# Reshaping a minibinder against Down syndrome cell adhesion molecule 1

The surface this binder covers is mostly the face of a beta sheet, where two methionines, a tyrosine, a glycine and an alanine form a largely nonpolar patch with polar edges. It belongs to Down syndrome cell adhesion molecule 1 from Paramuricea clavata, and the sequence used may represent just one domain. All structures and binding effects here, however believable, come from computation and have not been measured.

Target: MLTILTNIDNNLFSFRPMPDITWQKGTLNKGTRNLVNGPKYVMSNFNKRLTIKNLNTADNGNYVCTISRAANSKIHQATLTVIETPVIKDLYPANQVRHIGNFTILTCMVTGTFSNARFSVNWYRNGVRLSQSSRITMRYRTHGGYRNYTLNVTKLNKDVDSGMYQCFAKNDGGEDMAYTAVNVQSKSAQIYINRLSSSELL

Starting binder, 85 residues: MVRARILEAEALELPNYPPAWVHARVELPDGSRRKLILNVEDKADARRFLRLAGDRYIEVDGDSPRRVRVGGKLYRAFIRSKRRR

Computed backbone of the complex, before any changes:
């Protein structure tokens, strides 16, 4: 819920019948449309206050307050920008095992306002932020209402690349996080251990 | 420090990999919720956290917790909050 107030000039208007106050959405040079009381807009306090309910990104734009009296008029404007908080809808694959020397690709599916200047998605491994390198590639692909951020790690090393991975998404509206585990193992070591466990067949 | 209610907590462990972590979701006194990933010393320490947090409350150092106390021990969090509510 957002309330916009106008500041009425009291010089001439305070000594005369109240001016007509109307609210519009749009820009003066490209056209405006009048707003009316209803479930979306509430104008109160003699139309000095505009309340916009159930805000979403469709409400973005310019709002105009027109104060008129006979041949005199005054205009106030405000720009509204609604920012949808990031949401991580999925982080996949879930908890995986990989072999040394192989690769893994993690996908983080994010929604929200991407055009916000502070929008970012960052990847972390064991609490440390990851950067592009010869073994680490981070990219994204945009689909209709979401983005898929991918983390590709190649030439997997057991001690360095095993652990907890996080996807963090943020903008000025808020932030979200998801996590998954990657376990990098030697296949030869697994086979050897199983054979030692089977030595009891004697 | 203020008390935060535990909504869920679990240890994050990997086979044959000594490091471990704790994921906890908590509710602050104002009703807002946070996701926390806690650094712990090892798998035994993760289990100790879960045992001590069995009282359903932990102490946190503010609205954006970076430090968490349970059973007299201090844990450092790498924190990302969800939107309020």
């Amino acid at each position: 819920m957002l309330t916009i107030l106008t500041n009425i000039d009291n010089n001439l208007f305070s000594f005369r019948p109240m001016p007509d106050i109307t609210w519009q959405k749009g820009t003066l040079n490209k056209g405006t449309r009048n707003l009316v009381n209803g479930p979306k807009y509430v104008m109160s306090n003699f139309n000095k206050r505009l309340t916009i309910k159930n805000l979403n990104t469709a409400d973005n734009g310019n709002y105009v307050c027109t104060i008129s009296r006979a041949a005199n008029s005054k205009i106030h404007q405000a720009t509204l920008t609604v920012i949808e908080t990031p949401v991580i809808k999925d982080l996949y694959p879930a908890n995986q095992v990989r072999h040394i020397g192989n690769f893994t690709i993690l996908t983080c599916m994010v929604t929200g306002t991407f055009s916000n200047a502070r929008f970012s998605v960052n990847w972390y491994r064991n609490g440390v932020r990851l950067s592009q390198s010869s073994r680490i590639t981070m990219r994204y692909r945009t689909h209709g209402g979401y983005r898929n951020y991918t983390l590709n790690v190649t030439k997997l090393n057991k001690d360095v690349d095993s652990g907890m991975y996080q996807c963090f998404a943020k903008n000025d509206g808020g932030e979200d996080m998801a996590y998954t585990a990657v376990n990098v193992q030697s296949k030869s070591a697994q086979i050897y251990i199983n054979r030692l466990s089977s030595s009891e067949l004697l | 420090m203020v008390r935060a209610r535990i909504l869920e907590a679990e240890a994050l462990e990997l086979p044959n990999y000594p490091p471990a972590w704790v994921h906890a979701r908590v509710e602050l006194p104002d009703g807002s919720r946070r996701k926390l990933i806690l650094n712990v010393e090892d798998k035994a320490d993760a289990r100790r956290f879960l045992r001590l947090a069995g009282d359903r409350y932990i102490e946190v150092d503010g609205d954006s917790p970076r430090r968490v106390r349970v059973g007299g021990k201090l844990y450092r969090a790498f924190i990302r909050s969800k939107r309020r509510r």

Initially, the binder's Leu12, His23 and Ile37 surround the target's Tyr179, while Leu14, Tyr17 and Trp21 gather around the target's Gly163. The binder's Lys35 adds a salt bridge to the target's Asp176. All mutations are in the binder, and each trial builds on the best design so far.

## Trial 1: Tyr17 to Ile

Changing Tyr17 to Ile is predicted to diminish binding. This loop tyrosine rests against the target's Ser162 and Gly163 and hydrogen bonds to the Ser162 backbone. Isoleucine has neither its reach nor its hydroxyl, which may explain why the variant cannot be placed reliably on the target. Tyr17 stays.

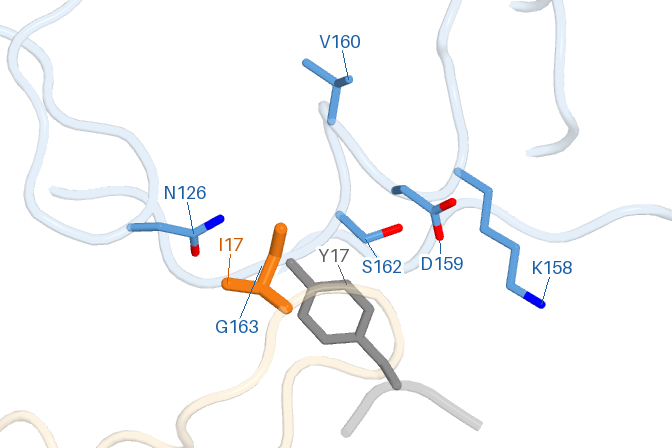
Tyr17 to Ile, overlaid on the earlier pose near Ser162 and Gly163, with the old side chain gray, the new one orange and target residues blue. Only one of the repeated predictions is pictured each time, with dashes for its possible hydrogen bonds; the text counts only contacts that most of the models share.

## Trial 2: Phe78 to Met, Ile79 to Tyr, Arg80 to Gln

With Phe78 to Met, Ile79 to Tyr and Arg80 to Gln, predicted affinity is essentially unchanged. These loop positions previously had little contact. Met78 now meets the target's Asn126, Gly127 and Met164, Tyr79 meets Tyr124 and Phe168, and Gln80 finds no partner. The binder also shifts, losing contacts from Lys35 and Ile37, so gains and losses may cancel. None is kept.

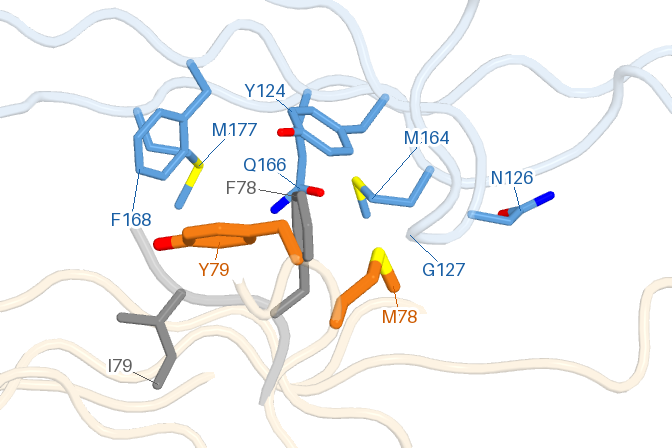
Phe78 to Met and Ile79 to Tyr near Tyr124, Met164 and Phe168, with the old binder overlaid on the new pose.

## Trial 3: Leu14 to Asn, Tyr17 to Asp, Lys82 to Tyr

The combination of Leu14 to Asn, Tyr17 to Asp and Lys82 to Tyr scores below the starting design. No dependable binding arrangement emerges, and it is dropped. Leu14 had covered the target's Gly163, Ala181 and Asn183, whereas Lys82 only grazed Glu175. Small polar side chains at 14 and 17 plausibly sacrifice packing, though the effects cannot be separated.

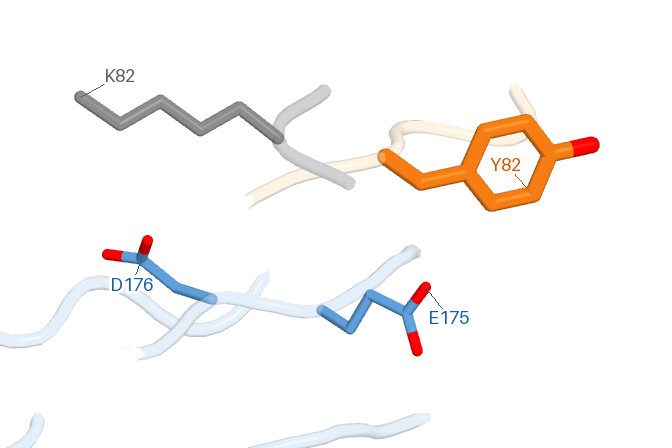
Lys82 to Tyr beside the target's Glu175 and Asp176.

## Trial 4: His23 to Tyr

The predicted effect of His23 to Tyr is positive. On the second strand, histidine both touched and hydrogen bonded to the target's Tyr179. Tyrosine gives up that bond but, in a shifted pose, lies against both Met177 and Tyr179. Broader coverage of this nonpolar patch seems worth more than the bond, and Tyr23 is carried forward.

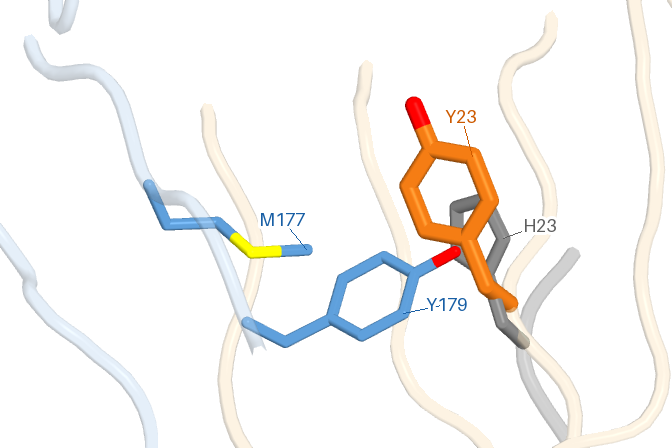
His23 to Tyr beside the target's Met177 and Tyr179.

## Trial 5: Ala9 to Met, Ile79 to Asn, Ser81 to Ala

Together, Ala9 to Met, Ile79 to Asn and Ser81 to Ala are computed to be favorable. In the current pose, Ile79 touches the target's Tyr124, Gln166 and Phe168; asparagine keeps Tyr124 and hydrogen bonds to Gln166. Ala81 loses serine's contacts with Glu175 and Asp176, and position 9 has no stable partner either way. The new bond may help, but no mutation is isolated. All three are kept.

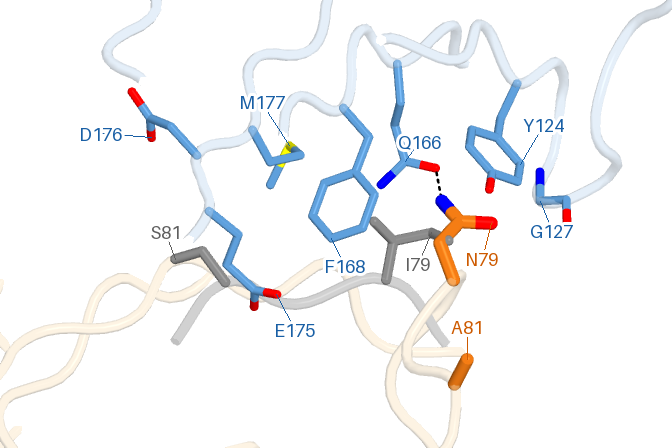
Ile79 to Asn and Ser81 to Ala near the target's Tyr124, Gln166, Glu175 and Asp176.

## Trial 6: Tyr23 to Ile

Predicted affinity is far lower with Tyr23 to Ile. Isoleucine still touches the target's Tyr179 but misses Met177, and as the binder moves, its Leu12 and Leu14 lose contacts too. Being hydrophobic is apparently insufficient here: tyrosine's long, flat side chain may seat the neighboring strand as well. Tyr23 remains.

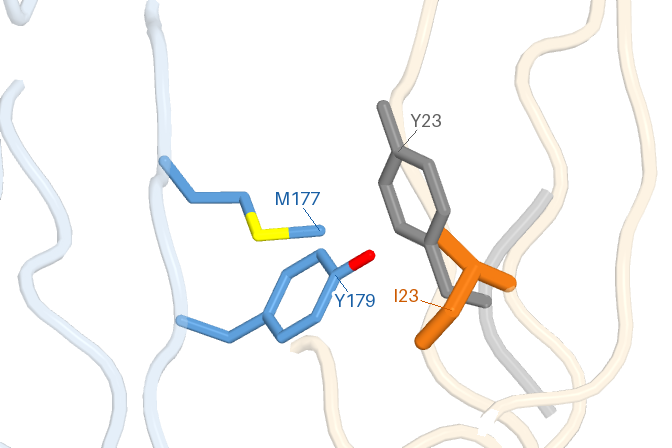
Tyr23 to Ile beside the target's Met177 and Tyr179.

## Trial 7: Ala11 to Asp, Trp21 to Glu, Tyr23 to Phe, Asn79 to Leu

A variant with Ala11 to Asp, Trp21 to Glu, Tyr23 to Phe and Asn79 to Leu scores far below the best design so far. Its placement is uncertain, and it is discarded. Trp21 had covered the target's Gly163 and Met164, an unpromising spot for a charge. Leu79 also cannot make asparagine's side-chain bond to Gln166. Amid these changes, Phe23 cannot be judged alone.

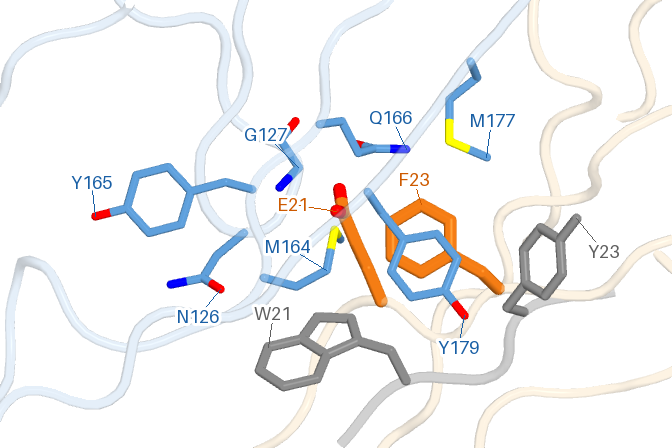
Trp21 to Glu and Tyr23 to Phe, overlaid on the earlier pose near the target's Met164, Met177 and Tyr179.

## Trial 8: Pro15 to Glu

Pro15 to Glu is predicted to boost binding. Proline, just past the first strand, only brushed the target's Asn183 and Gln185. Glutamate's backbone hydrogen bonds to both and pairs with Gln190, while its side chain bonds to the Gln190 backbone. It also touches Ala189 and Tyr192.

Proline lacks a backbone NH, so replacing it may help this stretch align with the target's C-terminal segment. Consistent with that, the binder's Met9 now pairs with the target's Leu196, and Glu10 reaches Ile193. Glu15 is adopted.

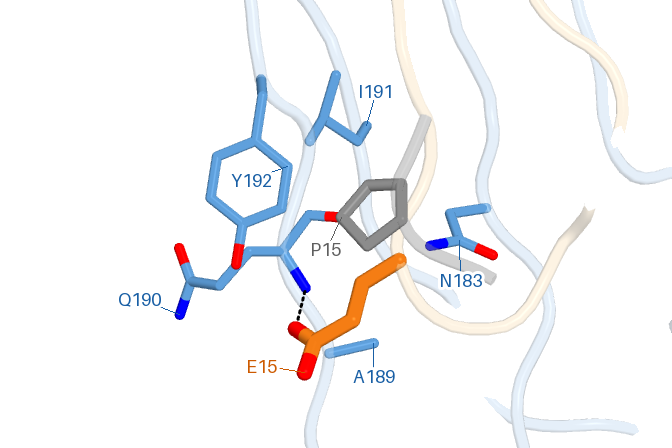
Pro15 to Glu among the target's Asn183, Ala189, Gln190 and Tyr192.

## Trial 9: Leu7 to Met, Met9 to Leu, Glu15 to Ile, Asn79 to Asp

The set Leu7 to Met, Met9 to Leu, Glu15 to Ile and Asn79 to Asp is computed to be strongly unfavorable. Ile15 pairs with the target's Tyr192 instead of Gln190, and Ala11 with Leu196 instead of Asn194, so the strand has slipped by two residues. Position 9 loses its backbone bond, and Asp79 lacks the bond to Gln166. The slippage may contribute to the drop, and the set is rejected.

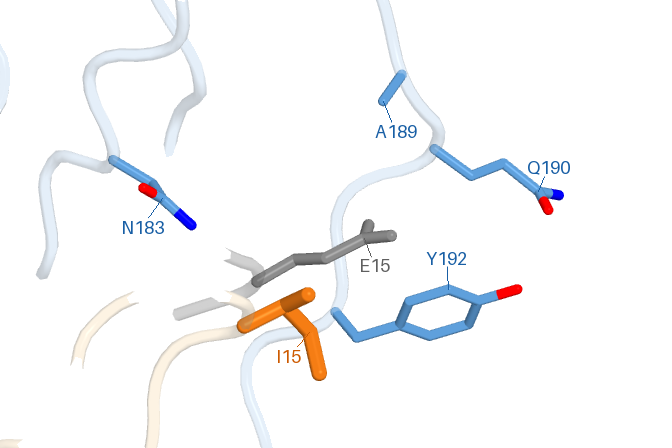
Glu15 to Ile near the target's Asn183, Gln190 and Tyr192.

## Trial 10: Glu10 to Asp, Glu15 to Ser, Leu36 to Ala, Ile37 to Leu

With Glu10 to Asp, Glu15 to Ser, Leu36 to Ala and Ile37 to Leu, predicted affinity is much lower. Ser15 also slides to the target's Tyr192, and the backbone bonds at binder positions 9 and 11 disappear. The shorter Asp10 keeps a salt bridge to Arg195 but loses Tyr179 and Ile193, while Leu37 loses Met177. Two slips suggest that Glu15 helps set the alignment, though neither trial isolates it. Nothing is retained.

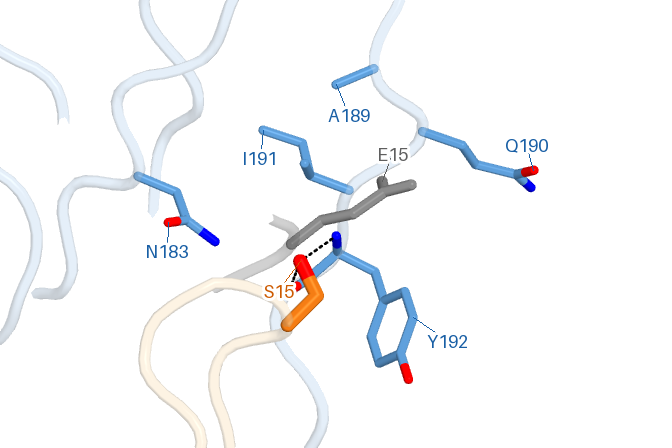
Glu15 to Ser near the target's Gln190, Ile191 and Tyr192.

## Trial 11: Glu13 to Leu, Leu14 to Met, Arg80 to Tyr, Lys82 to Arg

Combining Glu13 to Leu, Leu14 to Met, Arg80 to Tyr and Lys82 to Arg scores above the best design so far. Leu13 preserves backbone pairing with the target's Tyr192, and Met14 trades contact with Ser162 for Ala181. Where Arg80 had no lasting partner, tyrosine nestles against Tyr124, Gln166 and Phe168, hydrogen bonding to Gln166 and, through its backbone, Lys170. That is a plausible source of the gain, while Arg82 lands near the target's similarly charged Arg118. All four go forward.

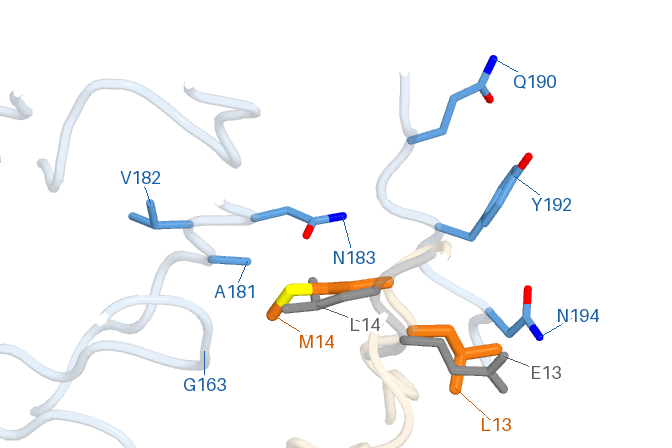
Leu14 to Met and Glu13 to Leu near the target's Gly163, Ala181, Asn183 and Tyr192.

## Trial 12: Arg82 to Glu

Arg82 to Glu has a negative predicted effect. Reversing the charge should relieve repulsion from the target's Arg118, yet glutamate finds no steady partner. The binder's Ile37 loses Gln166, Phe78 loses Met164, and Tyr80 loses its bond to Lys170 while gaining Met177. The loop may be unsettled, although the contacts do not show why. Arg82 stays.

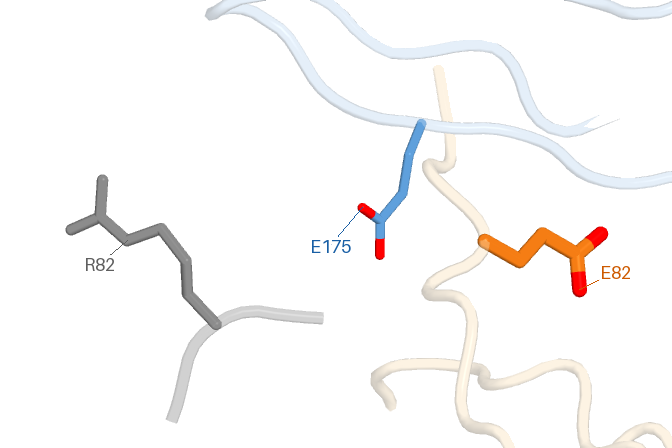
Arg82 to Glu near the target's Glu175, with the old binder overlaid on the new pose.

## Trial 13: Glu10 to Ile, Glu15 to Asp, Tyr17 to Asp, Arg56 to His

Glu10 to Ile, Glu15 to Asp, Tyr17 to Asp and Arg56 to His are together predicted to diminish binding sharply. No trustworthy complex results, and they are set aside. Ile10 cannot reproduce glutamate's bonds to the target's Tyr179 and Arg195, Asp15 has less reach toward Gln190, and Asp17 removes the ring beside Gly163. Any of these could matter, whereas Arg56 was peripheral.

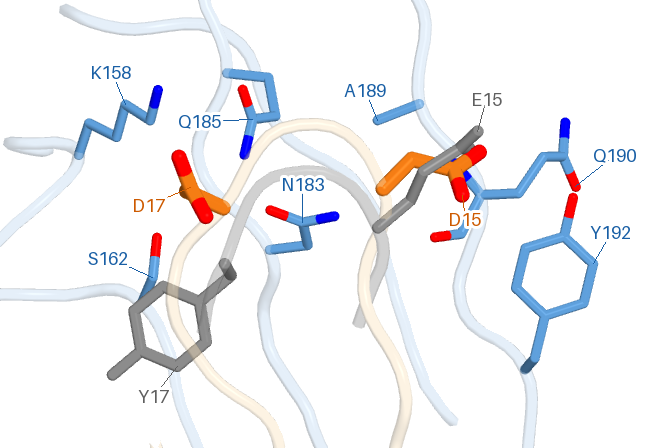
Glu15 to Asp and Tyr17 to Asp near the target's Ser162, Asn183 and Gln190.

## Trial 14: Leu7 to His, Met9 to Gly, Trp21 to Ser, Ala53 to Ile

The predicted effect of Leu7 to His, Met9 to Gly, Trp21 to Ser and Ala53 to Ile is strongly negative. The binder's position is again unresolved, and the mutations are dropped. Serine is too small to replace tryptophan across the target's Asn126, Gly163 and Met164. Glycine removes the side chain that met Leu196 and may loosen the strand. Positions 7 and 53 had only glancing contacts.

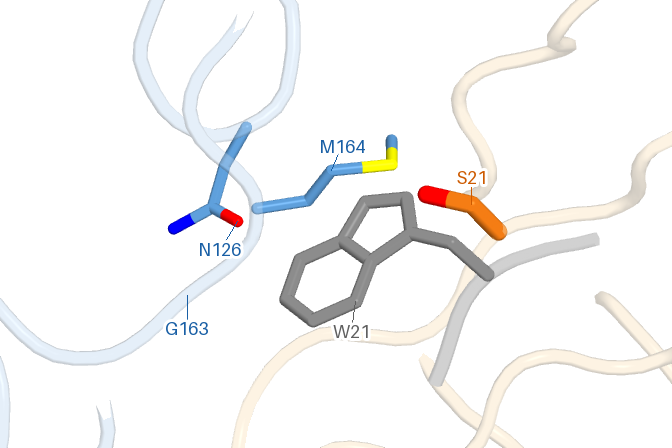
Trp21 to Ser beside the target's Asn126, Gly163 and Met164.

## Trial 15: Ile6 to Ser, Glu10 to Gln, Arg82 to Gln

Predicted affinity is lower with Ile6 to Ser, Glu10 to Gln and Arg82 to Gln. Gln10 keeps the hydrogen bond to the target's Tyr179 and still touches Ile193 and Arg195, but being neutral, it loses the salt bridge. Met9's backbone bond to Leu196 also goes. The missing charge may matter, though the effects of Ser6, which has no partner, and Gln82, which skims Lys170, cannot be excluded. None is kept.

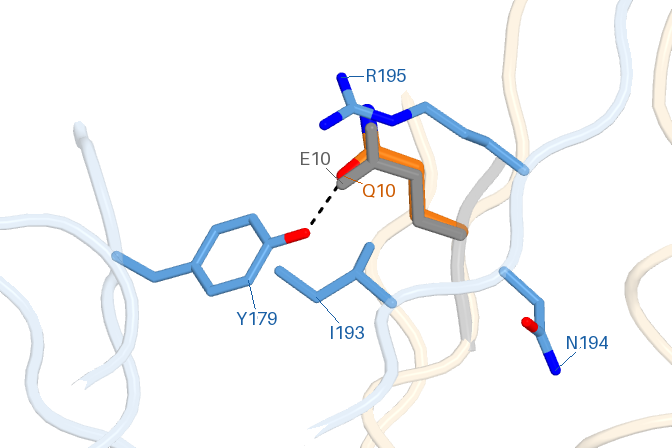
Glu10 to Gln among the target's Tyr179, Ile193 and Arg195.

## What this target wants

The best design overall comes from trial 11 and carries Met9, Leu13, Met14, Glu15, Tyr23, Asn79, Tyr80, Ala81 and Arg82. It scores far above the start, and its interface is predicted with confidence.

Best design: MVRARILEMEALLMENYPPAWVYARVELPDGSRRKLILNVEDKADARRFLRLAGDRYIEVDGDSPRRVRVGGKLYRAFNYARRRR

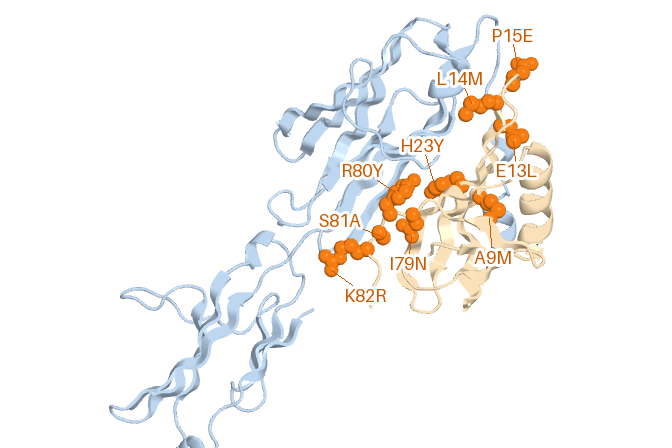
The whole complex, with the target pale blue, the binder pale orange and side chains that differ from the start as orange spheres.

The predictions favor broad side chains over the target's sheet. The binder's Tyr23 spans Met177 and Tyr179, flanked by Leu12 and Ile37, while Met14, Tyr17 and Trp21 crowd around Gly163. Tyr80 extends the coverage to Tyr124 and Phe168. Single mutations support tyrosine over isoleucine at 17 and 23; the evidence for 14, 21 and 80 comes from combined changes.

They also favor backbone pairing of binder positions 9, 11, 13 and 15 with the target's Leu196, Asn194, Tyr192 and Gln190. Glutamate suits position 15 and appears to suit position 10, where it reaches both Tyr179 and Arg195.

The models argue against proline at 15, small or charged replacements for the aromatic residues at 17 and 21, and changes that let the first strand slip. They also disfavor glutamate at 82, despite the positive target residue nearby.